# Refining a minibinder against an AMMECR1 domain protein

The target is an AMMECR1 domain-containing protein from Chrysiogenaceae, or possibly one domain of it. Its binding site combines exposed strand edges, hydrophobic patches on helices and strands, and scattered charged residues.

Target sequence: MEVLQTEYDIPDLRVGLFVTLIKGGQLRGCIGTFLEQPLDQNLQSMACAAAFNDHRFPVLKRDEFDELRIEVTLMSSAFPIKAEDVEVGRHGLIITMGHHKGVLLPQVAVDHRWDRSAFIEHTCIKAGLPAQAYTQSNCCIEAFEAVIVGEEN

Starting minibinder, 63 residues: VSRFNYSGSFVVVVELPVPDDDDPLVIFIHIPLTPSPSPVRRHRFKSKRKRKKKGEKVRYRRR

Here is the predicted structure of the unmutated complex.
């Protein structure tokens, strides 16, 4: 099965990504993966997951499409970082301690107008940890950078 | 220095198969060239939203 009229050139890029669906200025779905798989496959899978398998929200209906907007966050590979080197507006965070793991995308800190300490603390809380968990030696802080592409309203 | 391994802008197509409808919503996502170094920014694009024509398929050529 083939369609020769709609061939697109894309990079041979393996990338983790999140898809965020927004409706009327509010979150409507947000699913992502850190698995660095082919961009087109990851994007298709995560978009469908955000639309139809985000259990915080109903399955997306056609009548929602006119208000629906999509935002894609392409993520770099994660790297270890010290708390003092975290930059709001540049880094997303992954905090891991034992079986606890939490992730916040870089835009989250900007949208909430958090400073560095607040960003790290909220990422700890997202992981199910105390806000100050990042000060412990068994707490791993990783950062990543992102390209965020959003649909115009 | 960019931490992303791609050059040039490109388009990726997403199909959302809405339940109880044979016609998926199709969104054309434009990924811009990301110059290095850069802070995180929200890049905006105008989407195309259309029904997929019967028999139409999206194919990719990887570079």
């Amino acid at each position: 099965m083939e369609v020769l009229q709609t061939e697109y050139d894309i990079p041979d890029l393996r990338v983790g990504l999140f898809v965020t669906l927004i409706k009327g200025g509010q979150l409507r779905g947000c699913i992502g993966t850190f698995l660095e798989q082919p961009l087109d496959q990851n994007l298709q899978s995560m978009a469908c997951a955000a639309a139809f398998n985000d259990h915080r929200f109903p399955v997306l209906k056609r009548d929602e499409f006119d208000e629906l907007r999509i935002e894609v966050t392409l993520m770099s590979s994660a790297f270890p970082i010290k708390a003092e080197d975290v930059e709001v507006g540049r880094h997303g965070l992954i905090i891991t301690m034992g079986h606890h793991k939490g992730v916040l995308l870089p835009q989250v800190a900007v949208d909430h107008r958090w400073d560095r300490s607040a960003f790290i603390e909220h990422t700890c809380i997202k992981a199910g940890l105390p806000a100050q968990a990042y000060t412990q030696s068994n707490c791993c802080i990783e950062a990543f950078e992102a390209v965020i592409v959003g649909e115009e309203n | 220095v960019s931490r992303f391994n791609y050059s040039g802008s490109f388009v990726v197509v997403v199909e959302l198969p809405v339940p109880d409808d044979d016609d998926p919503l199709v969104i054309f996502i434009h990924i811009p060239l990301t110059p290095s170094p850069s802070p995180v920014r929200r890049h905006r694009f105008k989407s195309k939203r259309k029904r997929k024509k019967k028999g139409e398929k999206v194919r990719y050529r990887r570079r």

All structures and binding effects described here come from computational predictions of the complex, with nothing measured experimentally. Each step makes a substitution in the working design, the best binder so far.

## Step 1: Y6F

Q: Binder loop residue Y6 rests against target P11 and L13. What happens without its hydroxyl?

A: Predicted affinity holds steady, and the starting design stays. Phenylalanine keeps the same partners, suggesting that the ring does the packing.

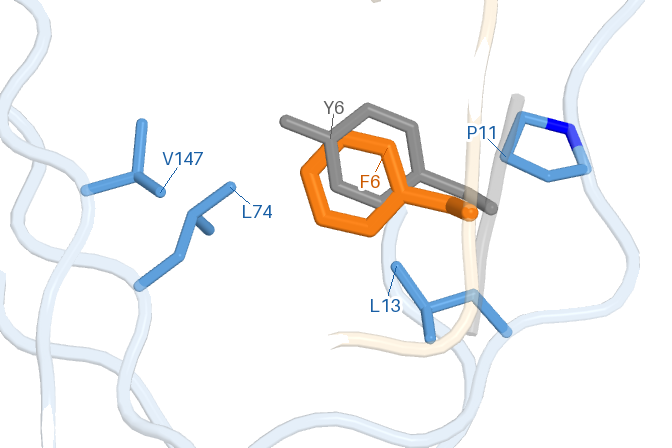
Y6F near target P11, L13, L74 and V147, with the old side chain gray, the new one orange and target residues blue. Here and below, any dashes link polar atoms that lie close in one sampled model; only those that persist from model to model count as bonds in the text.

## Step 2: H43V

Q: H43, in the binder's third strand, forms backbone hydrogen bonds with target I148 and G150 and touches V149. How does valine compare?

A: It is predicted to be tolerated, but is not adopted. The V149 contact disappears while the backbone bonds persist, so strand pairing probably matters more.

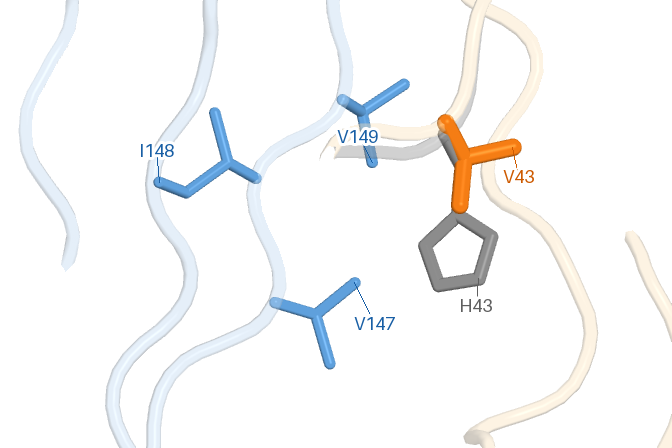
H43V beside target V147, I148 and V149.

## Step 3: L25P

Q: L25, in the binder's second strand, lies against target F65. What does proline do here?

A: Predicted affinity increases greatly, and L25P enters the working design. Proline still meets F65, while binder L16 shifts from target C48 and F52 onto F65, and binder P17 takes up C48. Proline's restricted backbone may settle the preceding loop into a better fit.

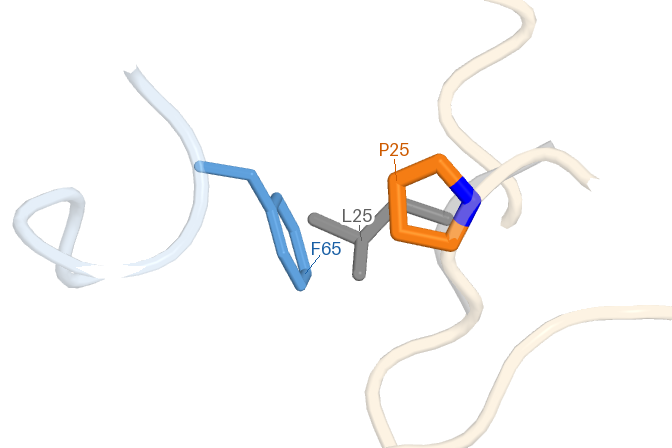
L25P beside target F65.

## Step 4: K50G

Q: K50, in the binder's fourth strand, contacts target L4. What follows from removing its side chain?

A: The substitution is predicted to be very damaging and is discarded. Glycine makes no lasting target contact, and binder D23 loses its salt bridge to target R62. Lost packing and a more flexible strand could both contribute.

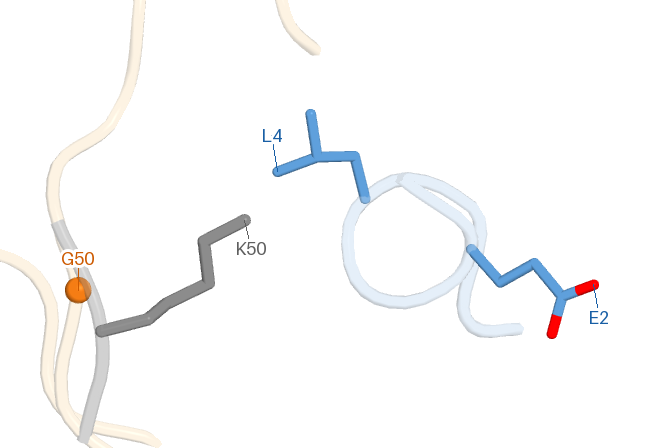
K50G with target E2 and L4.

## Step 5: R3P

Q: Binder loop residue R3 forms a salt bridge with target E145 but sits near the similarly charged R90. How does proline fare?

A: R3P is predicted to be advantageous and joins L25P in the working design. Proline nestles against target V15 and L74, while binder V1 and F10 reach target L13. Nonpolar packing and relief from repulsion seem to outweigh the lost salt bridge.

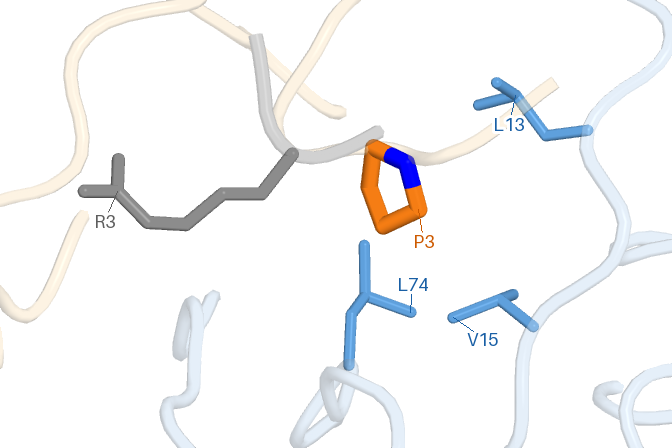
R3P near target L13, V15 and L74, with the old binder overlaid on the new pose.

## Step 6: V40I

Q: Binder loop residue V40 shares a backbone hydrogen bond with target G89 and touches P106 and I148. Does a larger branched side chain matter?

A: Predicted affinity is essentially unchanged, so valine stays. Isoleucine preserves these contacts and adds target Q107, apparently to little benefit.

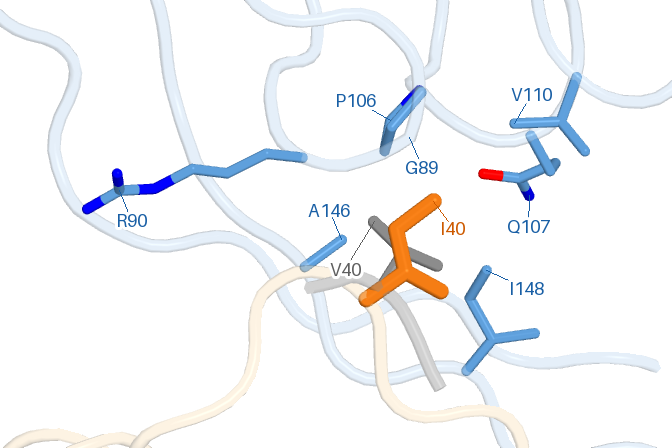
V40I among target G89, P106, Q107 and I148.

## Step 7: H43Y

Q: Binder H43 still pairs with the target strand and touches its V149. What about tyrosine's larger ring?

A: Tyrosine is predicted to be tolerated, without enough gain to be kept. It touches target V147 instead and retains the backbone bonds to I148 and G150. As with valine, the backbone appears to carry this position.

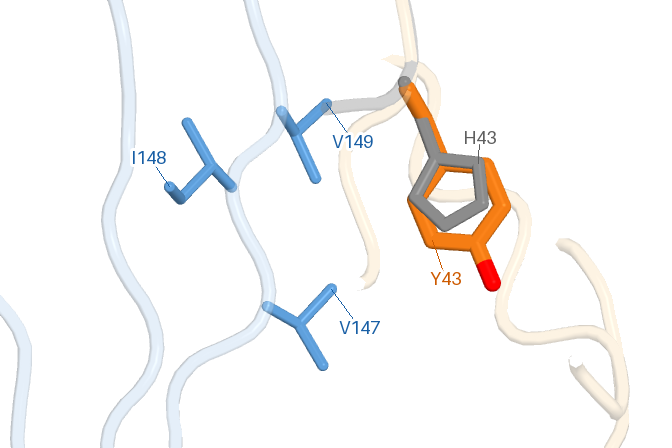
H43Y alongside target V147, I148 and V149.

## Step 8: S47A

Q: Binder loop residue S47 touches target E151 and hydrogen-bonds to it. What is alanine's effect?

A: Predicted affinity decreases, and serine remains. Alanine still touches E151 but loses the hydrogen bond, which suggests that the hydroxyl helps anchor this loop.

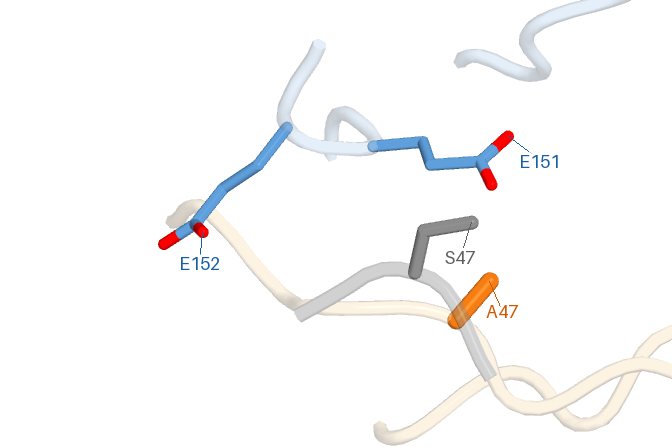
S47A near target E151 and E152.

## Step 9: R44K

Q: R44, in the binder's third strand, leans on target E152. How does lysine compare?

A: The exchange is predicted to be neutral and is not carried forward. Lysine keeps the E152 contact, so either long, positive side chain seems adequate.

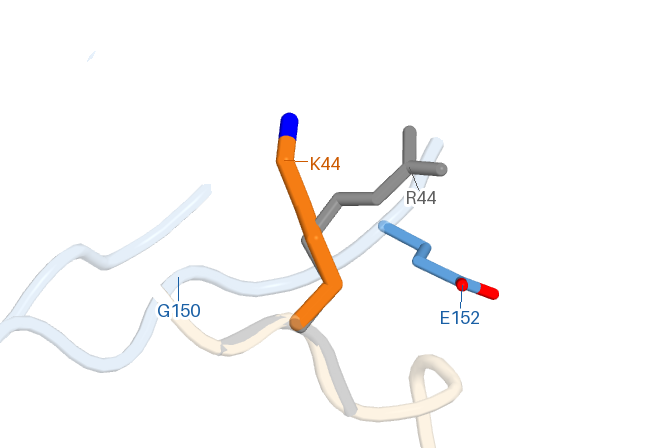
R44K near target G150 and E152.

## Step 10: Y6D

Q: The ring of binder Y6 covers target P11 and L13. What happens with aspartate?

A: Y6D is predicted to be damaging and is dropped. Aspartate finds no consistent partner, and binder V1 and P3 lose target L13 and V15, respectively. Given phenylalanine's result, this patch probably favors a ring over a short, charged group.

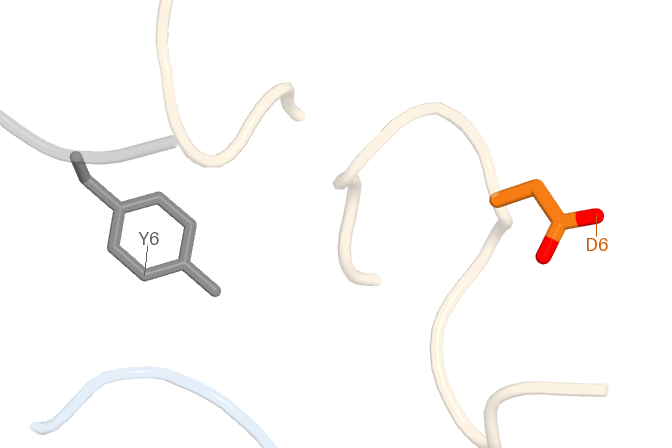
Y6D with the old binder overlaid on the new pose and no target residue near enough to draw.

## Step 11: F28Y

Q: F28, in the binder's second strand, contacts target E2, V3 and L4. What does an added hydroxyl do?

A: Predicted affinity decreases sharply, so phenylalanine stays. Tyrosine meets target Y8 instead, and binder V13 loses target L4. The hydroxyl may be hard to accommodate against the target's N-terminal segment.

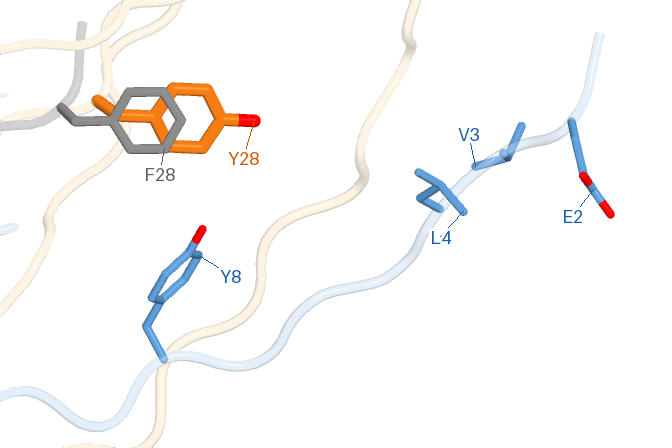
F28Y with target E2, V3, L4 and Y8.

## Step 12: L16A

Q: L16, in the binder's first strand, spans target A47 and F65. What comes of shortening it?

A: Alanine is predicted to be highly damaging and is set aside. It only grazes F65, probably leaving a hydrophobic space unfilled.

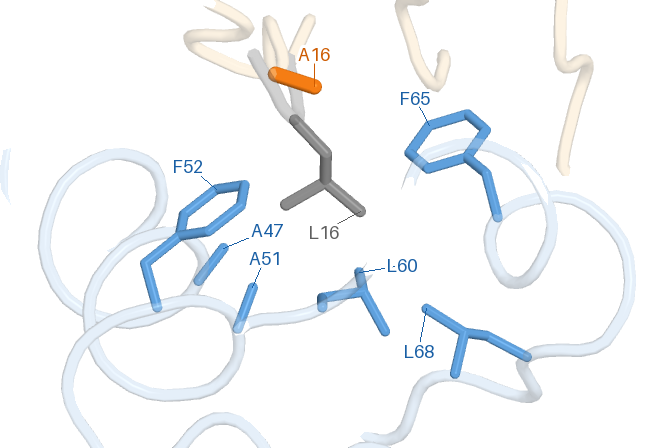
L16A amid target A47, A51, F52, L60, F65 and L68.

## Step 13: V12L

Q: V12, also in the binder's first strand, sits against target D40 and L43. How does the longer leucine fare?

A: Predicted affinity decreases, and valine is retained. Leucine additionally reaches target I10 and L39, but binder Y6 and F10 lose target L13. Its bulk may displace nearby packing, and leucine generally favors strands less than valine does.

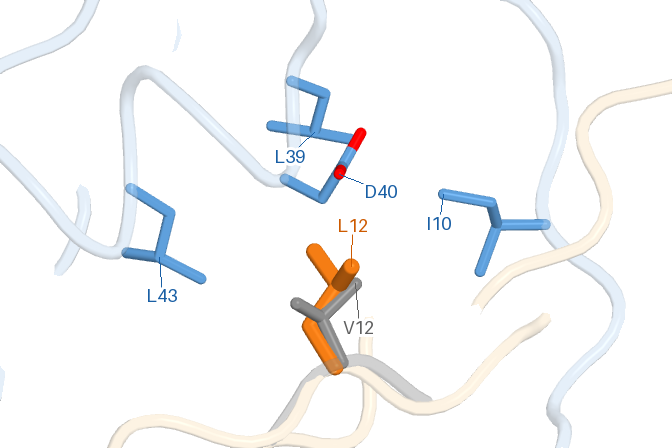
V12L among target I10, L39, D40 and L43.

## Step 14: I27V

Q: I27, in the binder's second strand, touches target I70. What if it is a carbon shorter?

A: The substitution is predicted to be damaging, leaving the working design unchanged. Valine keeps I70 and adds target F65, while binder I29 loses I70. These contacts do not clearly explain the decline.

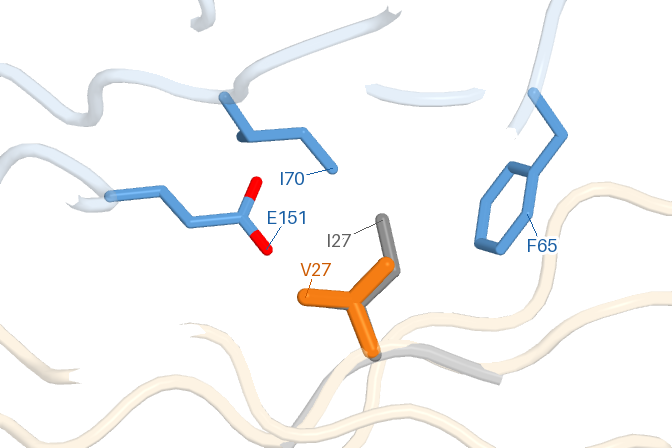
I27V near target F65, I70 and E151.

## Step 15: K46E

Q: Binder loop residue K46 just brushes target E152. What does reversing its charge do?

A: Predicted affinity hardly moves, and lysine stays. Glutamate's contact with E152 is equally marginal, which may explain why the charge matters little.

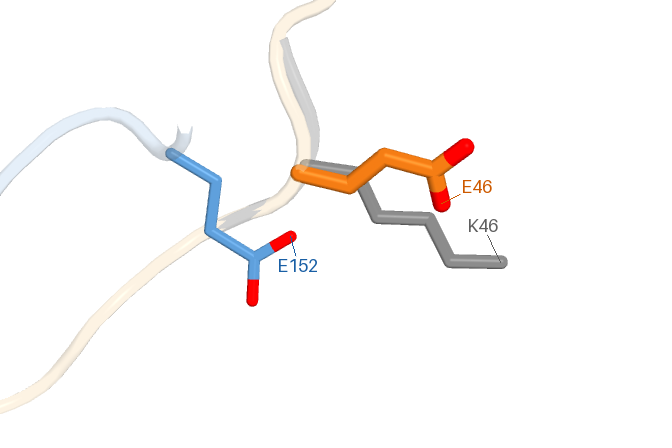
K46E near target E152.

## Step 16: V14T

Q: V14, in the binder's first strand, rests on target L43. How does the similarly shaped threonine compare?

A: Predicted affinity decreases steeply, and the substitution is rejected. Threonine contacts target Q44 instead, while binder V18 loses target F65. A hydroxyl probably suits the nonpolar L43 surface poorly.

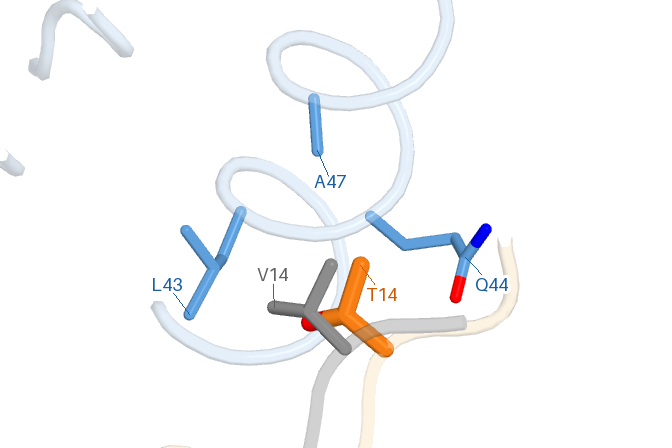
V14T beside target L43, Q44 and A47.

## The final design: R3P/L25P

The best design carries R3P/L25P. Its predicted affinity is far above that of the start, and its interface is modelled with confidence.

Final sequence: VSPFNYSGSFVVVVELPVPDDDDPPVIFIHIPLTPSPSPVRRHRFKSKRKRKKKGEKVRYRRR

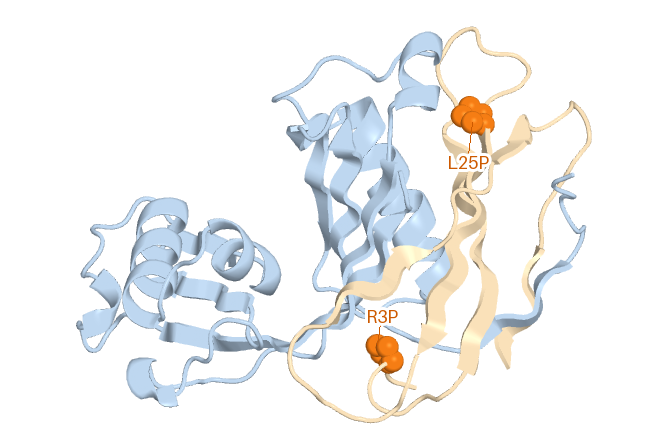
The final complex, with the target pale blue, the binder pale orange and the R3P/L25P side chains as orange spheres.

## What this target wants from a binder

The predictions favor a binder that pairs with the target's strand edges and covers the adjoining nonpolar surfaces. Binder H43 and F45 pair along target I148 to E152, while binder R59, R61 and R63 pair along target T6 to D12, although only H43 is varied here.

On the binder, the preferred packing comes from an aromatic ring at position 6, valines at 12 and 14, leucine at 16, isoleucine at 27 and phenylalanine at 28. Prolines are favored at 3, against target V15 and L74, and at 25, against target F65. Binder S47, with its hydrogen bond to target E151, and binder K50 also appear worth keeping. Binder positions 40, 43, 44 and 46 accept the alternatives tried.

The predictions argue against adding a hydroxyl at binder position 14 or 28, placing aspartate at 6, lengthening 12, or trimming 16, 27, 47 or 50.